Student: The target is the DUF4177 domain-containing protein from Hymenobacter, with this sequence: MFKYFTFSLLLLLSTPGYTTPAVAKATAPATATEQYCIVNAVGQADGKAAIKLVVGNRYISGQLMEAAQVNSCSYEVDALNYLATCGWQVISIVPYQFEQGPGTRYILRRVAQ
The starting binder, an 87-residue minibinder, is: DEFTREEQAKLAKIQRENAEAFDEMFLKAREKKDEKSQKELEKEFEKMLRKIIKKAIKKGLDPKLGEKIFKNQKKIFKNALKKIKSQ

The predicted pose of the binder on its target:
Amino acid sequence: MFKYFTFSLLLLLSTPGYTTPAVAKATAPATATEQYCIVNAVGQADGKAAIKLVVGNRYISGQLMEAAQVNSCSYEVDALNYLATCGWQVISIVPYQFEQGPGTRYILRRVAQ
Amino acid sequence: DEFTREEQAKLAKIQRENAEAFDEMFLKAREKKDEKSQKELEKEFEKMLRKIIKKAIKKGLDPKLGEKIFKNQKKIFKNALKKIKSQ
């Protein structure tokens, strides 16, 4: 028979009105001066990659089209060069093991437009 | 078929200058996933894109590059609709 004293680690359960917060859908801050995006590239044959620009819940002006453009690339350099023309700068390059295989995660930064 | 670096910059400029129009089309695509609505969205996107490119040509865009951009952007939108439909 388990004693439920382990539930005392969840100090908020005994208080009416406390809930596990849902992930709030946030809007882009009106005063934000910089923006970020992530590009995941999963390696494929012939030096190609499956490339995805990760878009957050917030809508950054133009980002949905940028994502569609990036996702159409077969080579990481083409995606990154396109993003550079959009004002994005790579600030981190992370080797990453995706579920589909090894690849690279890029973190990019841009001044808000 | 491939864009040079200079051509990519012109494409990106067109996309940036019309960002809200492009975003609106992708948001509509996420909301209406049935095949009839998606075909209507493809036609709406093409009409929008022709207006945008015609305006860019009037501002000095090479008409040959304009046609290349049109074909590329149409294909990208159609492929995006396919991904949404298959989900």
Everything said here about structure and binding comes from computed models, not from laboratory measurements.
The first mutant puts proline in place of Leu11 and glutamate in place of Asp23, both on the binder's helix 1. Which way does predicted binding move?

Tutor: Binding is predicted to deteriorate, by a large margin, so the starting design remains the working design. There, Leu11 only grazes target Gln69, while the Asp23 side chain hydrogen-bonds to the backbone of target Gly62. With both swaps, the model no longer places either residue reliably. Proline fits poorly inside a helix, which may contribute, but the pair can't be separated.

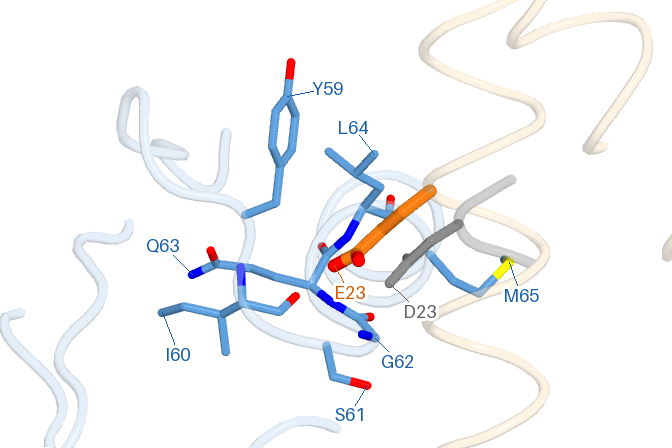
Glutamate in place of binder Asp23, laid onto the earlier design's pose near target Tyr59, Gly62 and Leu64; old side chain gray, new one orange, target residues blue. Throughout, dashed lines are the polar contacts of just the one model drawn; the text counts only contacts that most of the models share.

Student: Next, lysine in place of Arg5 on helix 1, with tyrosine in place of Gln73 on helix 3. Up, down or flat?

Tutor: Down, and far down, in the predictions; neither swap is kept. Arg5 had only a light touch on target Asn81 and Thr85, and Lys5 holds no steady contact. Gln73 gives up its hydrogen bond to target Gln69, and Tyr73 packs against target Met65 instead. Binder Gln15 also loses its packing on target Tyr82. These changes don't show which swap does the damage.

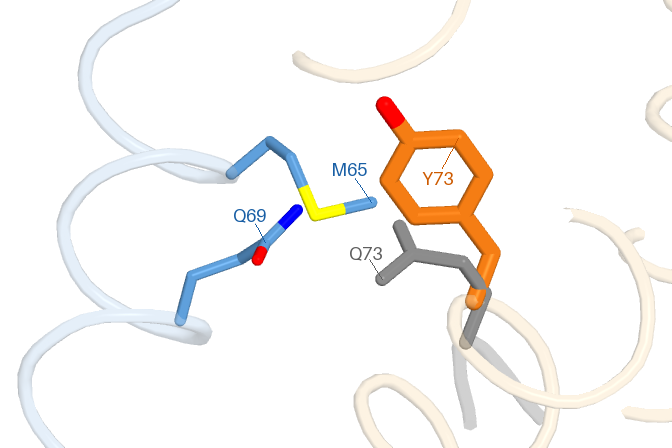
Tyrosine in place of binder Gln73, with target Met65 and Gln69.

Student: What would you expect methionine in place of Phe26, on helix 1, to do to the strength of binding?

Tutor: Probably weaken it, and severely, according to the model. The working design keeps its phenylalanine, which packs on target Leu64, Met65 and Ala68. Met26 has no dependable placement there. Since methionine is also nonpolar, greasiness alone seems not to be enough; the likely loss is the broad aromatic ring.

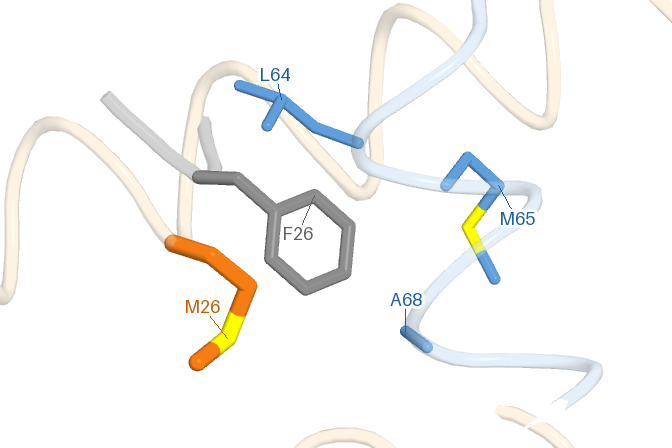
Methionine in place of binder Phe26, laid onto the earlier design's pose beside target Leu64, Met65 and Ala68.

Student: Now aspartate in place of Gln8 on helix 1, and leucine in place of Ile76 on helix 3. Is this mutant a tighter or a looser binder than the working design?

Tutor: Looser, by a wide predicted margin, so both original residues stay. Gln8 packs on target Tyr82, and Ile76 covers target Met65, Ala68, Gln69 and Ser72. Neither replacement settles into a trustworthy position. A charged aspartate may suit packing on a tyrosine ring less well, while leucine changes only the shape of a nonpolar side chain. How much each contributes is unknown.

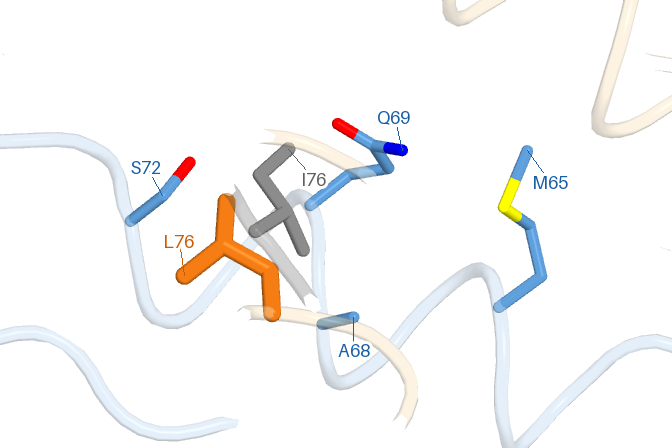
Leucine in place of binder Ile76, facing target Met65, Ala68, Gln69 and Ser72.

Student: The next mutant has a single swap, glutamate in place of Asp34 on helix 1. Is it worth keeping for binding?

Tutor: Yes, predicted binding improves with it, so Glu34 joins the working design. Yet neither Asp34 nor Glu34 makes a steady contact with the target. The swap keeps the negative charge and lengthens the side chain, but the contacts don't explain the gain.

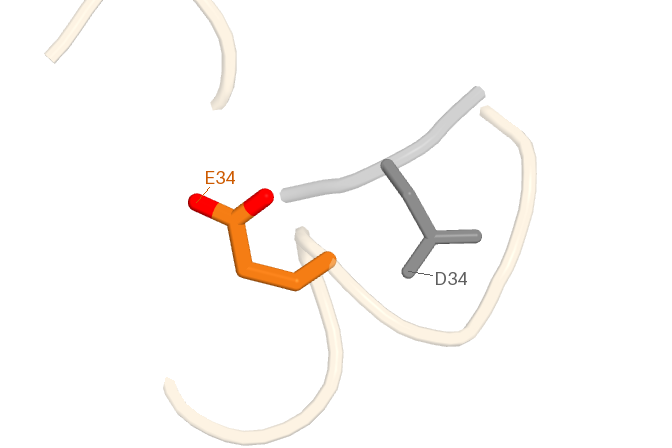
Glutamate in place of binder Asp34, with no target residue close enough to be drawn.

Student: With Glu34 in place, take glutamate for Leu27 and isoleucine for Lys32, both on helix 1. What direction does binding take?

Tutor: It is predicted to deteriorate greatly, and the working design is unchanged. Leu27 packs on target Tyr59 and Leu64; Glu27 keeps only Leu64. Position 32 makes no steady contact either way. Elsewhere, binder Glu2 comes near target Asp78, a pairing of like charges, Gln8 loses its packing on Thr85, and Gln73 gains packing on Met65. A charge in Leu27's nonpolar spot plausibly hurts, though the swaps came together.

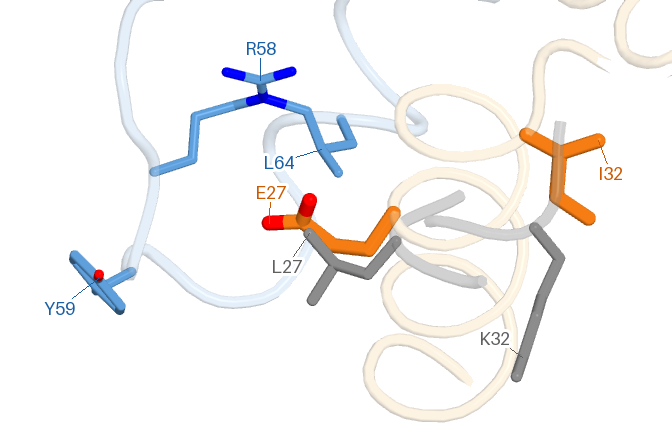
Glutamate in place of binder Leu27 and isoleucine in place of binder Lys32, with target Arg58, Tyr59 and Leu64.

Student: Consider leucine in place of Phe22 on helix 1, plus valine in place of Ile76 on helix 3. Up, down or flat?

Tutor: Down, again by a large predicted amount, so Phe22 and Ile76 remain. Phe22 packs on target Met65, and Ile76 spans Met65, Ala68, Gln69 and Ser72. The model is unsure where either new side chain sits. Both replacements are nonpolar but smaller, so lost size is a reasonable suspicion for the pair, not a verdict on either one.

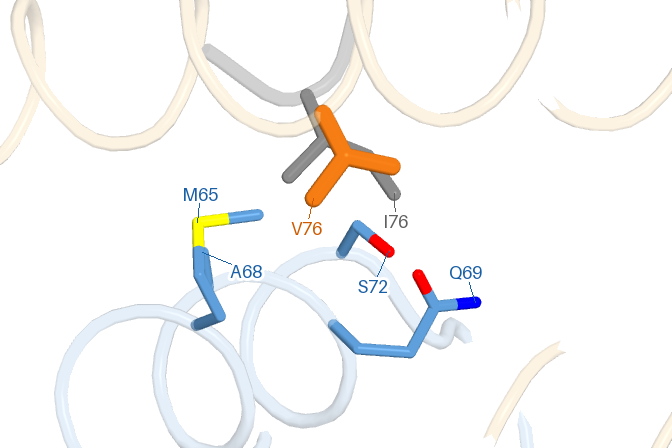
Valine in place of binder Ile76, with target Met65, Ala68, Gln69 and Ser72.

Student: And proline in place of Phe26 on helix 1, with asparagine in place of Gln73 on helix 3? What should that do to binding strength?

Tutor: Probably weaken it badly, on the model's evidence; the working design stands. Phe26's packing on target Leu64, Met65 and Ala68 and Gln73's hydrogen bond to target Gln69 both lack a reliable replacement. Proline removes the aromatic ring and is awkward within a helix, so it may matter, but asparagine's share can't be isolated.

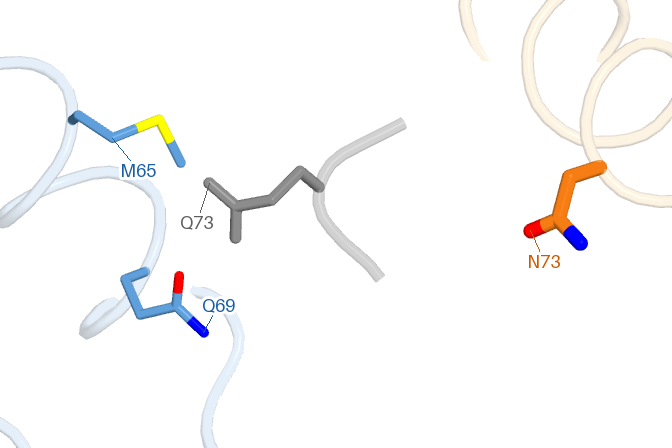
Asparagine in place of binder Gln73, laid onto the earlier design's pose near target Met65 and Gln69.

Student: Try asparagine in place of Asp23 and glutamate in place of Phe26, both on helix 1. Tighter or looser than the working design?

Tutor: Much looser, the predictions say, and neither swap is adopted. Asp23 now packs on target Tyr59 as well as hydrogen-bonding to Gly62's backbone, while Phe26 sits on Leu64, Met65 and Ala68. Neither new residue has a believable resting place. Asparagine removes a negative charge and glutamate brings one into a nonpolar patch; the second looks especially unfavorable, though this mutant doesn't test it alone.

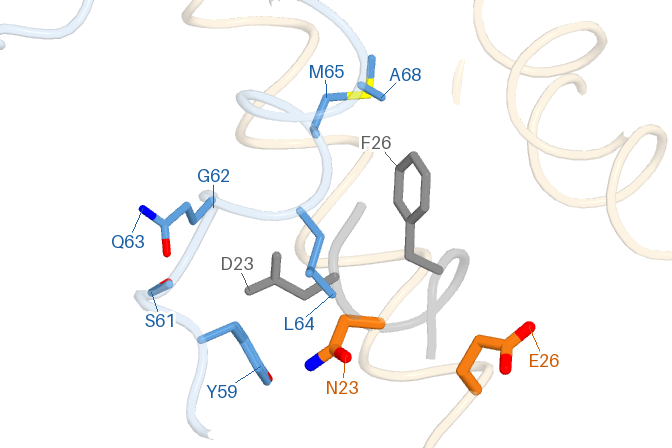
Asparagine in place of binder Asp23 and glutamate in place of binder Phe26, laid onto the earlier design's pose around target Tyr59, Gly62, Leu64, Met65 and Ala68.

Student: Here is a lone swap on helix 1, lysine in place of Phe22. Would it be worth keeping?

Tutor: No, predicted binding declines sharply with it, so Phe22 stays. Its ring packs on target Met65, and Lys22 finds no secure position in the model. Because nothing else changes, the loss belongs to this swap. A likely reason is that a charged chain is a poor substitute for an aromatic one against nonpolar methionine.

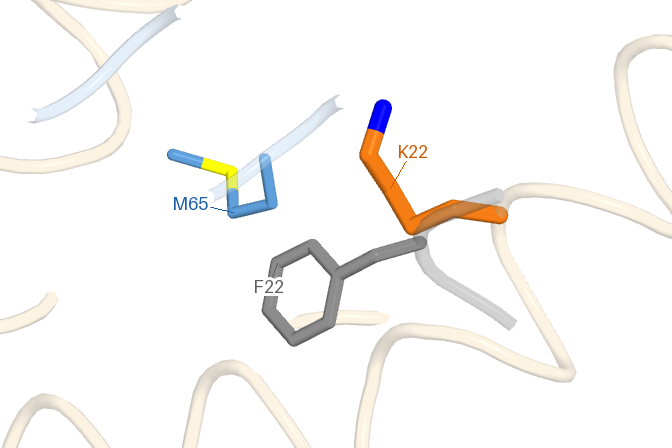
Lysine in place of binder Phe22, laid onto the earlier design's pose beside target Met65.

Student: What about serine in place of Ala12 together with aspartate in place of Glu20, both on helix 1? Which direction?

Tutor: Binding is predicted to improve, and both swaps enter the working design alongside Glu34. Ala12 packs on target Thr85 and Cys86. Ser12 still packs on Thr85 and adds hydrogen bonds to its side chain and backbone, though the Cys86 contact goes. Glu20 has no steady contact; Asp20 just reaches Ser61. Gln8 loses its packing on Thr85. Serine's new polar contacts are a plausible source of the gain, but aspartate's part is untested.

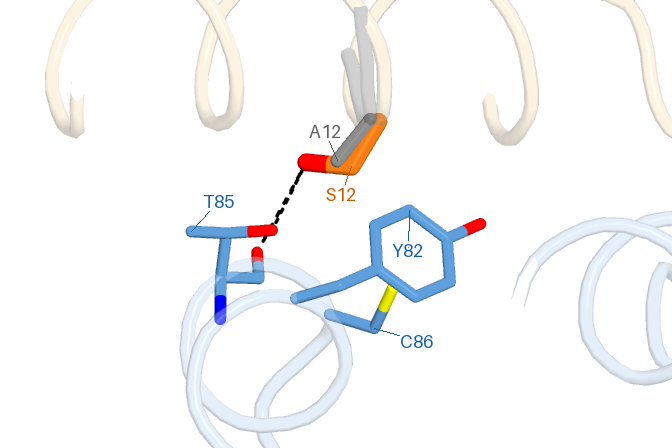
Serine in place of binder Ala12, with target Tyr82, Thr85 and Cys86.

Student: On that updated design, put methionine in place of Phe22 and valine in place of Phe26, both on helix 1. Up, down or flat?

Tutor: Down, with a large predicted loss; the two phenylalanines are retained. Phe22 packs on target Met65, and Phe26 on Leu64, Met65 and Ala68. The model can't commit to a position for either replacement. Both new side chains are nonpolar but lack a ring, which fits the idea that this patch favors aromatic surface, without dividing the blame.

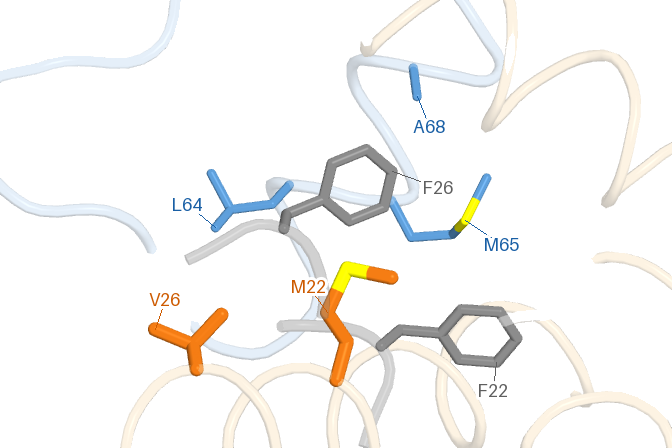
Methionine in place of binder Phe22 and valine in place of binder Phe26, laid onto the earlier design's pose at target Leu64, Met65 and Ala68.

Student: Then glutamine in place of Ala9 and histidine in place of Phe26, again on helix 1. What would you expect for binding strength?

Tutor: Probably a marked weakening, as modelled, so the working design doesn't change. Ala9 packs on target Thr85, and Phe26 covers Leu64, Met65 and Ala68; the new side chains can't be placed with confidence. Histidine is aromatic but more polar than phenylalanine, which may suit the nonpolar patch less well. The larger, polar Gln9 could also contribute.

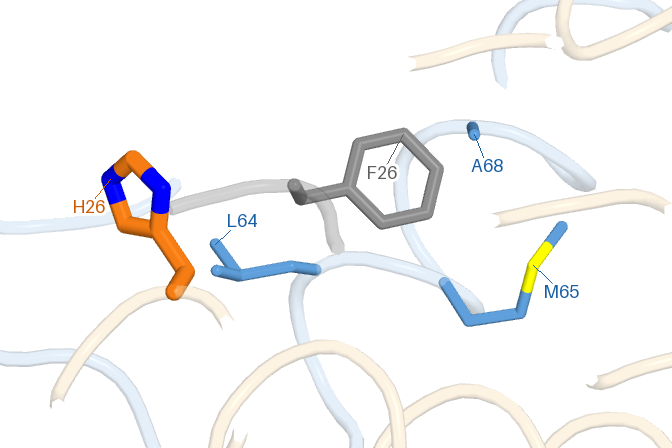
Histidine in place of binder Phe26, laid onto the earlier design's pose with target Leu64, Met65 and Ala68.

Student: Next, lysine in place of Arg16 on helix 1 and valine in place of Ala80 on helix 3. Tighter or looser?

Tutor: Looser by far, in prediction, and both swaps are dropped. The Arg16 side chain hydrogen-bonds to the backbone of target Thr85, while Ala80 only skims Ala68. Neither replacement has a firm modelled position. Lysine preserves the positive charge, so charge alone may not replace arginine, but added bulk at position 80 is an equally open explanation.

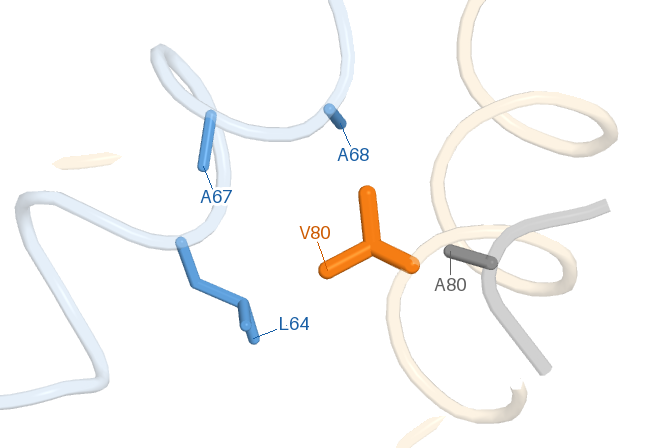
Valine in place of binder Ala80, near target Leu64, Ala67 and Ala68.

Student: How about methionine in place of Phe22 on helix 1, paired with isoleucine in place of Ala80 on helix 3? Worth adopting?

Tutor: No, binding is predicted to fall steeply with it, and the working design keeps Phe22 and Ala80. Phe22's packing on target Met65 and Ala80's faint contact with Ala68 have no dependable successors. Losing the ring at position 22 may be part of the problem, but this pair doesn't separate that from the bulkier residue at 80.

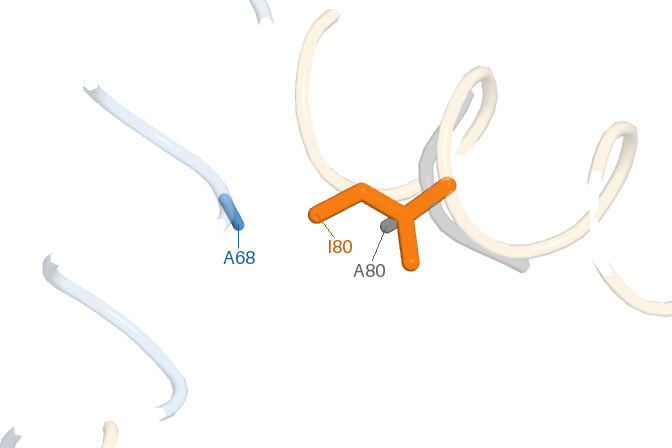
Isoleucine in place of binder Ala80, laid onto the earlier design's pose beside target Ala68.

Student: Now a single swap, leucine in place of Gln15 on helix 1. Which way does binding go?

Tutor: It is predicted to deteriorate heavily, so Gln15 stays. Gln15 packs on target Met65 and Tyr82 and hydrogen-bonds to Gln69 and Tyr82. Leu15 packs on all three but can't make those side-chain hydrogen bonds, the likeliest reason for the loss. Asn72 also loses its hydrogen bond to Gln69, while Asp20 gains one to Ser61.

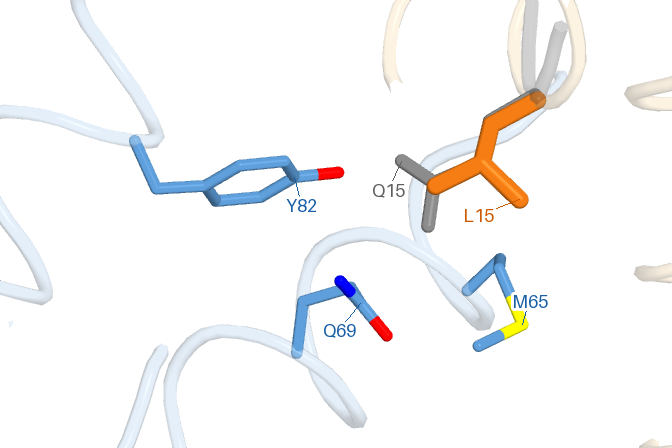
Leucine in place of binder Gln15, with target Met65, Gln69 and Tyr82.

Student: And isoleucine in place of Ala80 on helix 3, by itself? Up, down or flat?

Tutor: Down, plainly, in the predictions, and Ala80 is kept. Ile80 touches target Ala68 as lightly as alanine does. Elsewhere, the Gln8 side chain gains a hydrogen bond to Asp78's backbone and packing on Asn81, while Ser12 packs on Tyr82 instead of Thr85. Isoleucine's extra bulk may disturb the fit, but the contacts don't settle it.

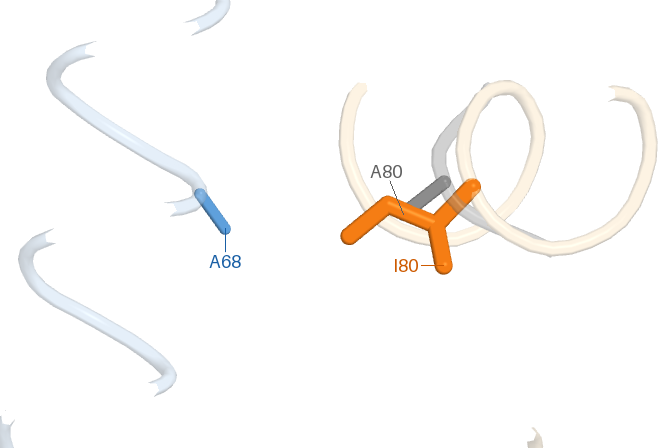
Isoleucine in place of binder Ala80, with the old binder laid onto the new pose by target Ala68.

Student: Last one from me: phenylalanine in place of Gln73 and aspartate in place of Lys83, both on helix 3. Any expected effect on strength?

Tutor: Probably nothing much; predicted binding is about the same, and the working design stays as it was. Gln73's hydrogen bond to target Gln69 gives way to Phe73 packing on Met65, and binder Phe45 packs there too. Asp83 barely meets target Lys52. Meanwhile Ser12 loses its hydrogen bond to Thr85's backbone, and Gln15 loses its bond to Gln69 and packing on Tyr82. Gains and losses may offset each other.

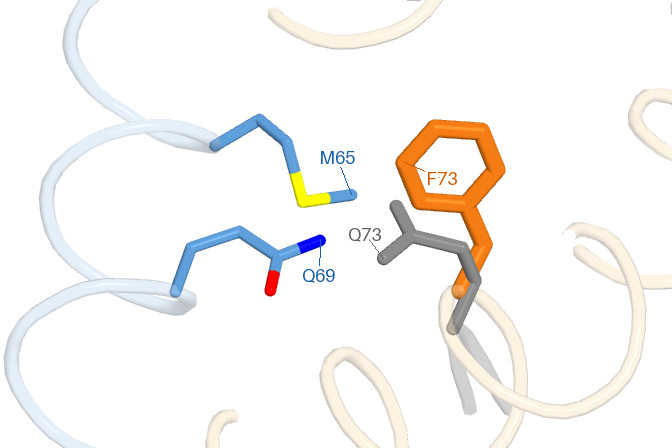
Phenylalanine in place of binder Gln73, with target Met65 and Gln69.

Student: So which design is best overall?

Tutor: The one carrying Glu34, Ser12 and Asp20, which is predicted to bind better than the start: DEFTREEQAKLSKIQRENADAFDEMFLKAREKKEEKSQKELEKEFEKMLRKIIKKAIKKGLDPKLGEKIFKNQKKIFKNALKKIKSQ

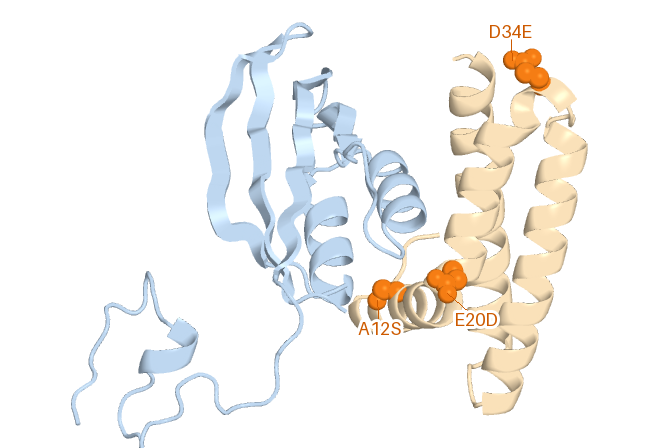
The whole final complex, with the target pale blue, the binder pale orange, and the side chains that differ from the start shown as orange spheres.

Student: What, then, does this target want from a binder?

Tutor: The predictions favor a nonpolar core on helix 1. Keep phenylalanine at 26, over target Leu64, Met65 and Ala68, and at 22, against Met65. Methionine at 26 and lysine at 22 each fail alone; the other replacements there also fare badly, but in pairs. Leu27 and Ile76 appear to want nonpolar side chains of the right shape, with less certainty because their swaps were always paired.

Around that core, favor polar side chains that can hydrogen-bond. Gln15 has the clearest case, since leucine keeps the packing and still loses badly. Asp23 at Gly62 and Arg16 at Thr85 look worth preserving, though neither was tested alone. Ser12 suits Thr85 in the improved pair. Keep position 80 small, as isoleucine alone is predicted to hurt. Position 73 is less clear: phenylalanine is tolerated alongside the swap at 83, while tyrosine and asparagine appear only in losing pairs.

Avoid putting charge into the nonpolar patch, trimming its aromatic rings, or giving up Gln15's hydrogen bonds for grease. And keep Glu34 as a predicted benefit that the contacts leave unexplained.